The target is a bacterial YlxP-like protein.

Target sequence: MIVGIANIKLKFFTPHSLKEKRQIVKSLISKIMQHNVSVAEVGENDKWQLCELGIAAVGSDKKIVDSTFNSILKQIEQDGRAEIIDINIEIL

Starting nanobody, numbered sequentially along the chain: QVQLQESGGGLVQAGGSLRLSCAASGSSGNLKILTWYRQAPGKQREWVATMYLDTFPVYASSVEGRFTLSRDNAKNTVYLQMNSLKPEDTAVYYCNLRQRGESYWGQGTQVTVSS

The two are predicted to dock like this:
Amino acid sequence: MIVGIANIKLKFFTPHSLKEKRQIVKSLISKIMQHNVSVAEVGENDKWQLCELGIAAVGSDKKIVDSTFNSILKQIEQDGRAEIIDINIEIL
Amino acid sequence: QVQLQESGGGLVQAGGSLRLSCAASGSSGNLKILTWYRQAPGKQREWVATMYLDTFPVYASSVEGRFTLSRDNAKNTVYLQMNSLKPEDTAVYYCNLRQRGESYWGQGTQVTVSS
Repeated sequence: MIVGIANIKLKFFTPHSLKEKRQIVKSLISKIMQHNVSVAEVGENDKWQLCELGIAAVGSDKKIVDSTFNSILKQIEQDGRAEIIDINIEIL
Repeated sequence: QVQLQESGGGLVQAGGSLRLSCAASGSSGNLKILTWYRQAPGKQREWVATMYLDTFPVYASSVEGRFTLSRDNAKNTVYLQMNSLKPEDTAVYYCNLRQRGESYWGQGTQVTVSS
């Protein structure tokens, strides 16, 4: 059993309020959850241009966990409403 | 201060290949997040591919399987190998570096794919 964690820092340019940012974050979290992972906002909750997501994935090997994170990162980049400004991935 | 220099653009026939380079200078270390964007005349800038430090690259669906990112850490340079080029790939290609909360842009390099 392999467990991977990802910390992803996001920056937004379009929202003009915390409410608008939280709508985008909620939408991104909903899409990320479709990858059968645990995801939560773990920082920057009070800033309308920033968000930090924590993601945990479980797989039978490292390649499966890496493929899951690859799909998630691609989804965020193609969505385009958020810019990834920092990322850390750790295999436990 | 970080400066980015793109190179390797040019004119190529459809089906051909080019390799773009993005060389970083003035950086004290890691190219944490290096992204290629492209912009065709009259269109919005489009995400192409991103190289993340110490993990895997990711690609836009329109280029996946044709474009490949690689890195030479000794030269502090990221390469975009572009194969099976199509006229739709014609654009100015920009590299962007995001590091320590800052964002840096290169000047762009023109890629033209003739049919």

All structures and effects described here are computed predictions, not measurements.

The first step is Y52M/F56I, in the binder's CDR2. Y52 rests against the target's L73, I84 and I87 and hydrogen-bonds to E77, while F56 covers target D66, F69, N70, L73 and I89. Judged against the starting design, the pair confers greatly diminished predicted binding. No reliable complex emerges. Losing two rings probably leaves the surface between the target's helix and strand poorly covered, though the two effects cannot be separated.

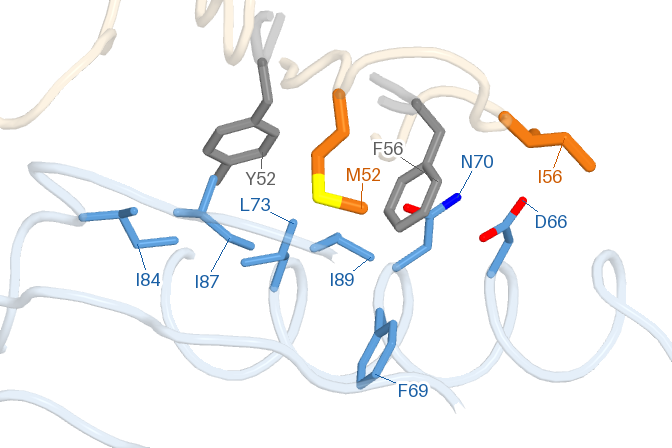
Y52M/F56I near target F69, L73, I84 and I87, with old side chains gray, new ones orange and target residues blue. Here and below, any dashes link polar atoms that lie close in one sampled model; the discussion ignores those that don't recur across predictions.

The starting design remains the current lead and next receives I33P. In CDR1, I33 lies along target strand residues I84, I85 and D86. Predicted binding deteriorates sharply. P33 finds no lasting contact, and the binder's K32 loses its salt bridge to target D86. Proline restricts the backbone and lacks an amide hydrogen, so it may disturb its neighbor as well as its own site.

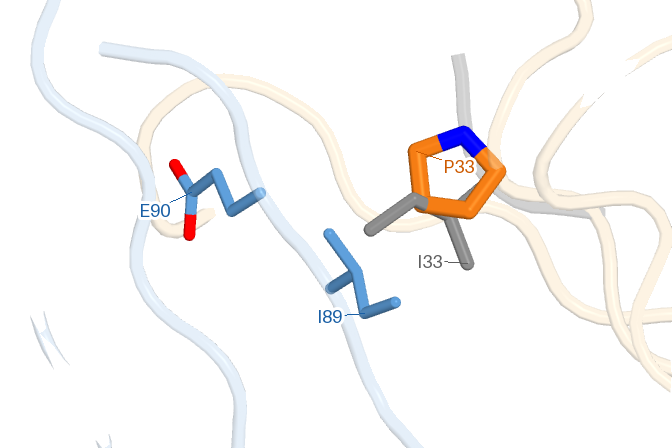
I33P with target I89 and E90, the old binder superimposed on the new pose.

Y52W enlarges the binder ring that touches target L73, I84 and I87 and bonds to E77. With this substitution, the binder likely ranks far below the current lead. Its placement on the target becomes uncertain. Tryptophan is bulkier and has no hydroxyl, which suggests that aromatic character alone is not enough here.

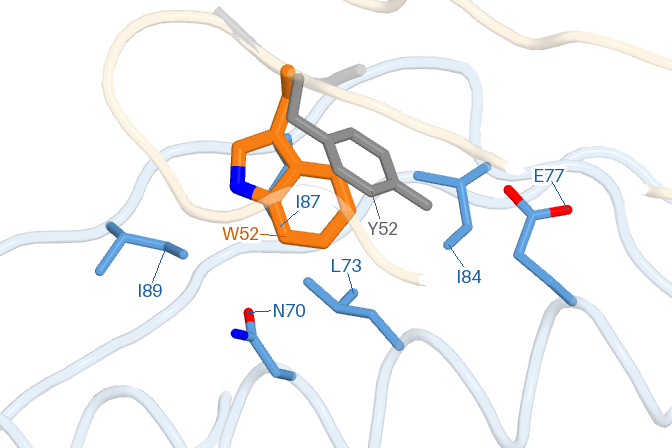
Y52W among target L73, E77, I84 and I87.

F56D puts a carboxylate in place of the binder ring covering target D66, F69, N70, L73 and I89. Our model estimates that it greatly diminishes binding. No dependable pose is found. Aspartate would bring a negative charge close to target D66 while leaving the nearby hydrophobic side chains exposed.

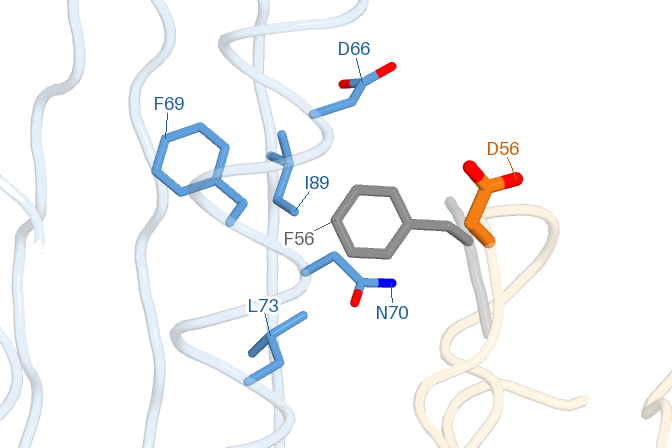
F56D placed on the earlier pose, near target D66, F69, L73 and I89.

K32H/V58L alters both CDR1 and CDR2. The binder's K32 forms a salt bridge with target D86 and a hydrogen bond to N88, and its V58 touches target helix residues N70 and L73. Our calculations indicate that the pair strongly disfavors complex formation. L58 keeps both helix contacts, but H32 holds no steady partner. The binder's I33 also slips off target I84 and I85, and its F56 off F69. Histidine, shorter than lysine and mostly neutral, plausibly fails to anchor CDR1, although L58 may contribute.

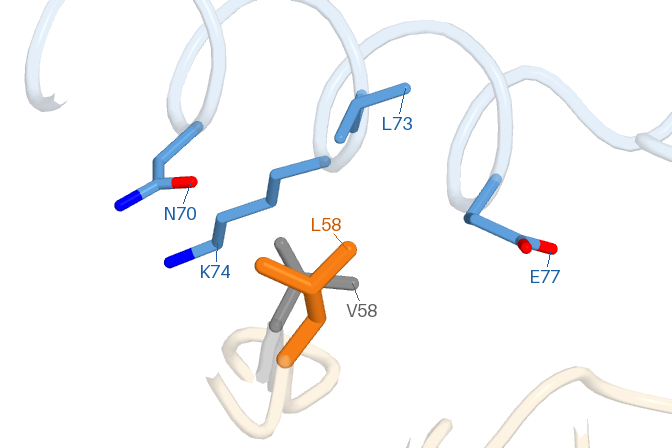
V58L beside target N70, L73, K74 and E77.

I33R/Y52E places charges at two binder positions: I33, on target I84 to D86, and Y52, on target L73, E77, I84 and I87. Judged against the current lead, it confers much weaker predicted binding. The model cannot settle on a complex. Both charges would face partly nonpolar surfaces, and E52 could also repel target E77.

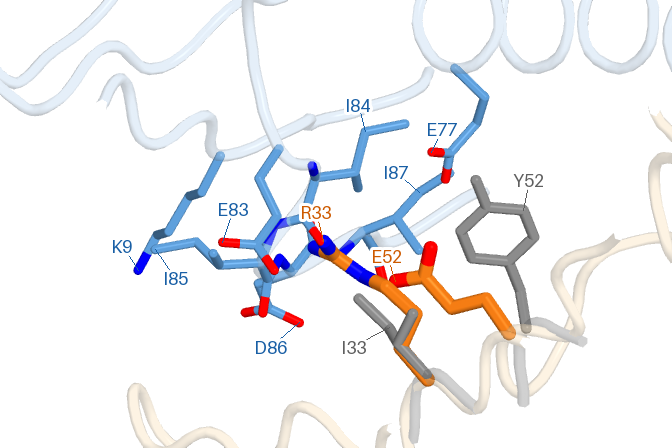
I33R/Y52E placed on the earlier pose, near target E77 and E83 to I87.

F56L/R98P replaces the binder ring centered on target F69 and L73, together with the CDR3 arginine that forms a salt bridge with target E83. Predicted binding deteriorates relative to the current lead, and the binder shifts. L56 makes only a backbone hydrogen bond to target N70, while P98 touches I84 and I85. The binder's Y52 leaves target L73 and E77 for I89, its Y37 picks up E77, and its I33 loses I85. The new contacts apparently do not make up for those lost.

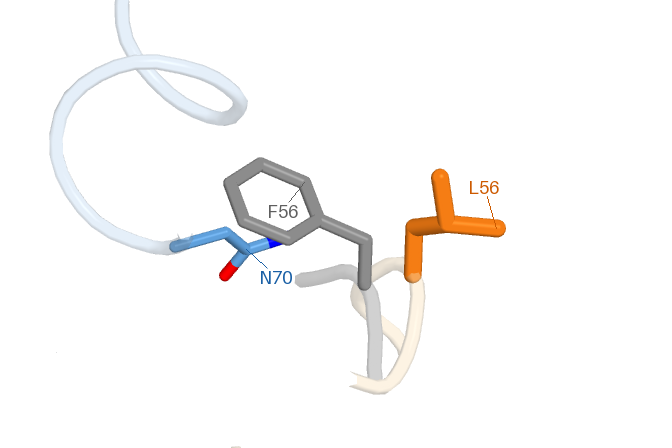
F56L with target N70, the old binder superimposed on the new pose.

I33G/Y52D removes the binder side chain lying on target I84 to D86 and shortens the one reaching target L73, E77, I84 and I87. With these substitutions, the binder likely ranks far below the current lead. No credible pose remains. Glycine offers nothing to pack with and loosens the loop, while aspartate would set another acid near target E77.

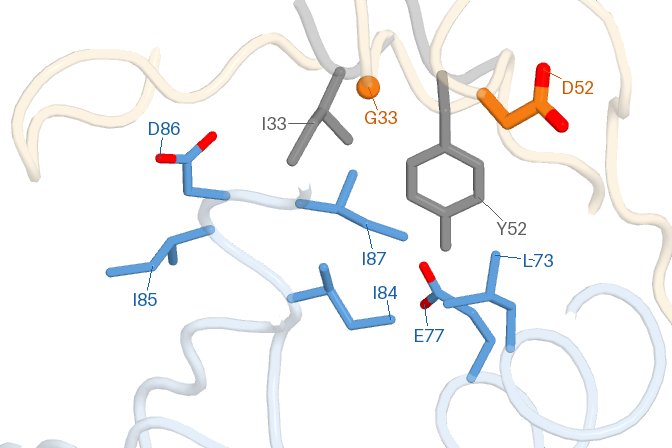
I33G/Y52D placed on the earlier pose, near target L73, E77 and I84 to I87.

In T50N/F56T, the binder gives up a threonine that hydrogen-bonds to target E77 and the ring spanning target D66, F69, N70, L73 and I89. Our model estimates a large drop in binding. It yields no trustworthy arrangement of the chains. Threonine is probably too small to replace the ring, and the effect of N50 cannot be read separately.

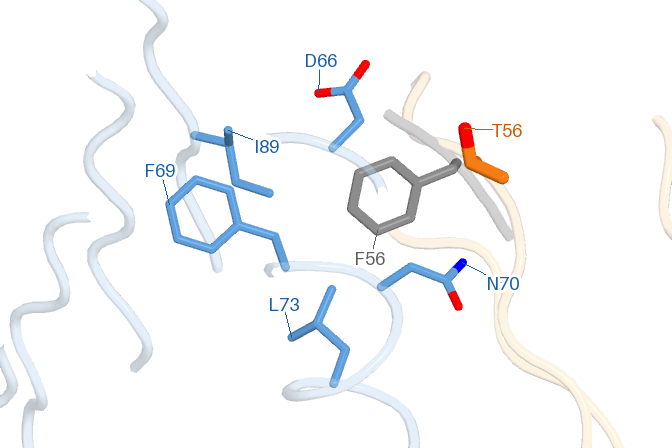
F56T placed on the earlier pose, near target F69, N70, L73 and I89.

I33L/Y52D keeps a hydrophobic binder residue against target I84 to D86, while again replacing the tyrosine that bonds to target E77 and packs beside it. Our calculations indicate that it strongly disfavors complex formation. The pose is again unresolved. Aspartate at 52 has now fared poorly alongside both glycine and leucine, making it a reasonable suspect, although neither partner is cleared.

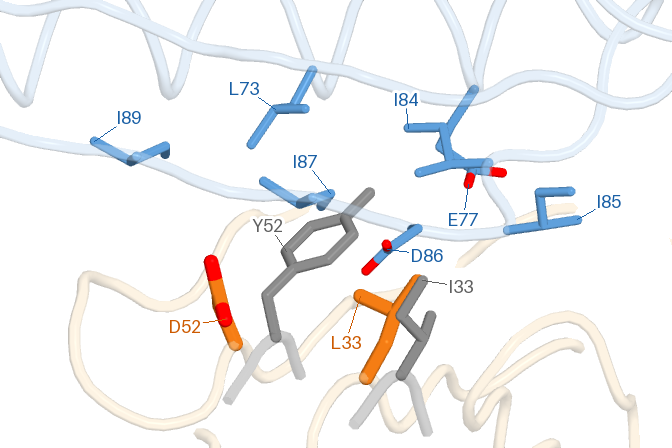
I33L/Y52D near target L73, E77 and I84 to I87.

Y52H tests a smaller ring at the binder position touching target L73, I84, I87 and E77. Judged against the current lead, it confers greatly diminished predicted binding. H52 still meets target L73 and I87, but loses I84 and the hydrogen bond to E77. Taken with Y52W, this suggests that the site needs tyrosine's particular combination of shape, reach and hydroxyl.

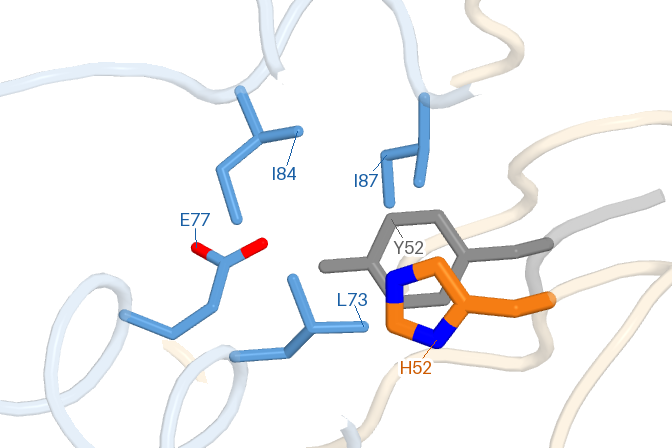
Y52H with target L73, E77, I84 and I87.

V58I adds one carbon to the binder residue resting on target N70 and L73. Predicted binding falls below that of the current lead. I58 keeps both contacts and also reaches target K74 and E77, so a simple loss of contact cannot explain the result. Extra nonpolar bulk may sit awkwardly beside these charged residues.

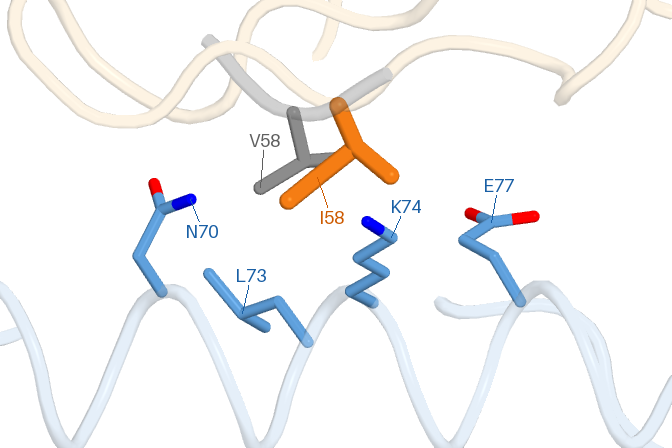
V58I against target N70, L73, K74 and E77.

K32H/I33L changes adjacent CDR1 residues, the lysine bonded to target D86 and N88 and the isoleucine lying on target I84 to D86. With this pair, the binder likely ranks far below the current lead. The model gives no convincing complex. Losing the salt bridge is a plausible cause, and leucine's different branching may compound it.

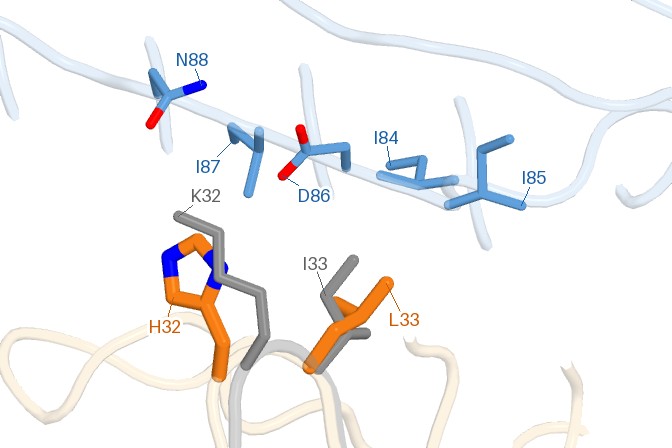
K32H/I33L placed on the earlier pose, near target I84 to N88.

T50S removes a methyl group from the CDR2 residue that hydrogen-bonds to target E77. Our model estimates that it boosts binding. Yet S50 only grazes E77, and the binder's F56 loses contact with target F69. These contacts do not explain the gain, though a smaller side chain may ease crowding. The T50S design becomes the current lead.

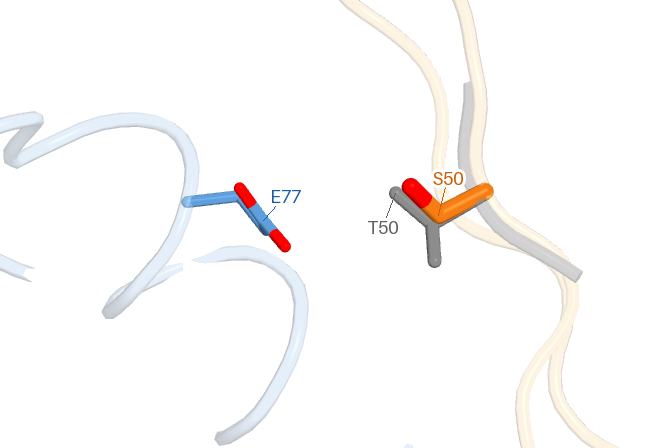
T50S beside target E77.

K32Q/S50I is built on this design, where the binder's K32 engages target D86, N88 and the backbone of I87, and its S50 lightly touches E77. Our calculations indicate that the pair strongly disfavors complex formation. The pose moves: Q32 has no stable contact, I50 presses against target E77, and the binder's R98 leaves target I85. Glutamine cannot form a salt bridge, and isoleucine puts nonpolar bulk against a carboxylate, so either could be responsible.

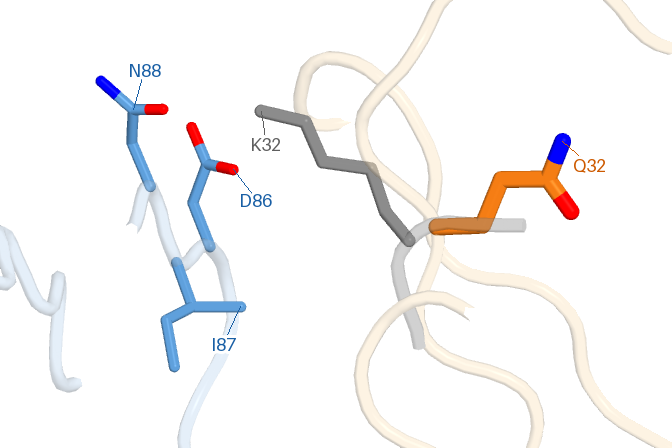
K32Q near target D86, I87 and N88.

F56Y/P57L is also made on the T50S design. Here the binder's F56 touches target D66, N70, L73 and I89, and its P57 makes a backbone hydrogen bond to N70. Judged against the current lead, the pair confers improved predicted binding. Y56 keeps those contacts, regains target F69 and hydrogen-bonds to D66, while L57 preserves the backbone bond. The binder's S50 now bonds to target E77 and its W47 gains K74 and Q78, although its V58 loses L73.

Tyrosine plausibly suits this site because its ring covers the nonpolar surface while its hydroxyl meets the acid at the edge. Removing proline may also help the loop settle, so neither substitution can take sole credit. Both are carried forward.

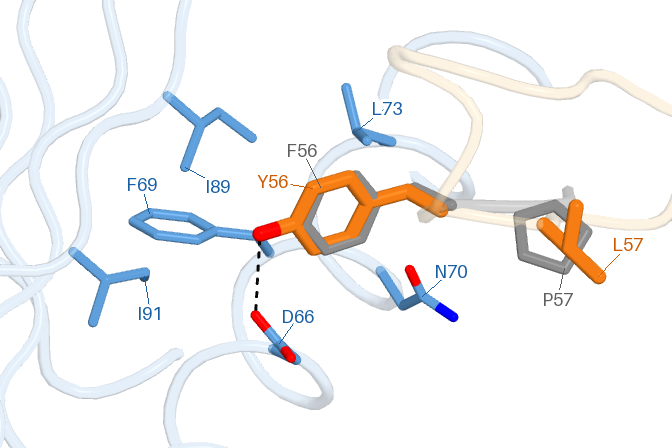
F56Y/P57L near target D66, F69, N70, L73 and I89.

R98K exchanges one positive CDR3 side chain for another. The binder's R98 lies against target E83, forms a salt bridge with it and hydrogen-bonds to the backbone of I84. Predicted binding holds about steady versus the current lead. K98 retains the salt bridge and touches target I85, but the bond to I84 disappears, as do those from binder K32 to the target I87 backbone and from binder S50 to target E77. Keeping the charge may be what matters most. The substitution is not retained.

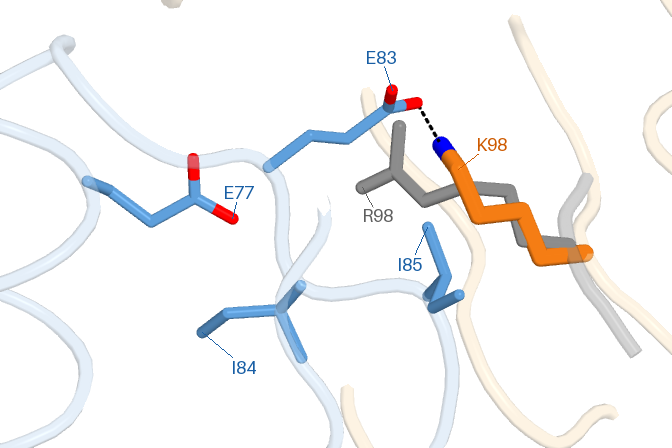
R98K with target E77, E83, I84 and I85.

The best design overall carries T50S/F56Y/P57L. It is predicted to bind far better than the starting design, with a confidently modelled interface.

Its sequence is: QVQLQESGGGLVQAGGSLRLSCAASGSSGNLKILTWYRQAPGKQREWVASMYLDTYLVYASSVEGRFTLSRDNAKNTVYLQMNSLKPEDTAVYYCNLRQRGESYWGQGTQVTVSS

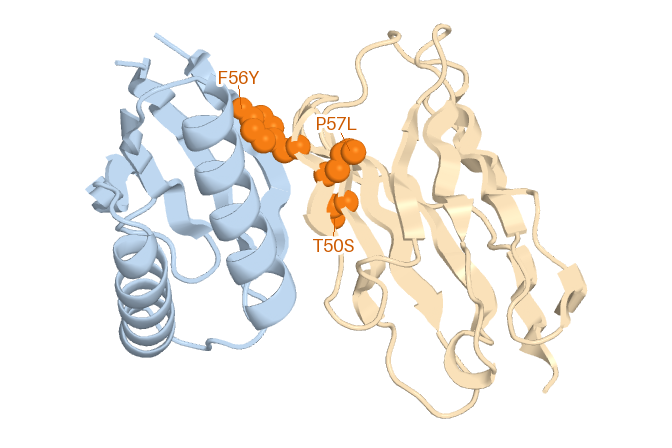
The final complex, with the target pale blue, the binder pale orange and side chains that differ from the start as orange spheres.

The predictions favor a binder that covers the hydrophobic surface between this target's helix and strand while pairing with the acids around it. Two tyrosines form the center: binder Y52 packs against target L73, I84 and I87 and bonds to E77, and binder Y56 covers target F69, L73 and I89 and bonds to D66. Along the strand, the model favors isoleucine at binder position 33, lysine at 32 for target D86, and arginine or lysine at 98 for target E83. Along the helix, it favors a small hydroxyl side chain at 50 and a compact valine at 58. Leucine at 57 is supported only in combination with Y56. Binder L53, W47, S61 and E64 add contacts in the model, but their preferences are untested.

The predictions argue against other rings at 52, nonaromatic residues at 56, acids at either site, proline at 33, loss of charge at 32, and extra bulk at 50 or 58. Several of these cautions rest on paired substitutions and are less certain than those drawn from single changes.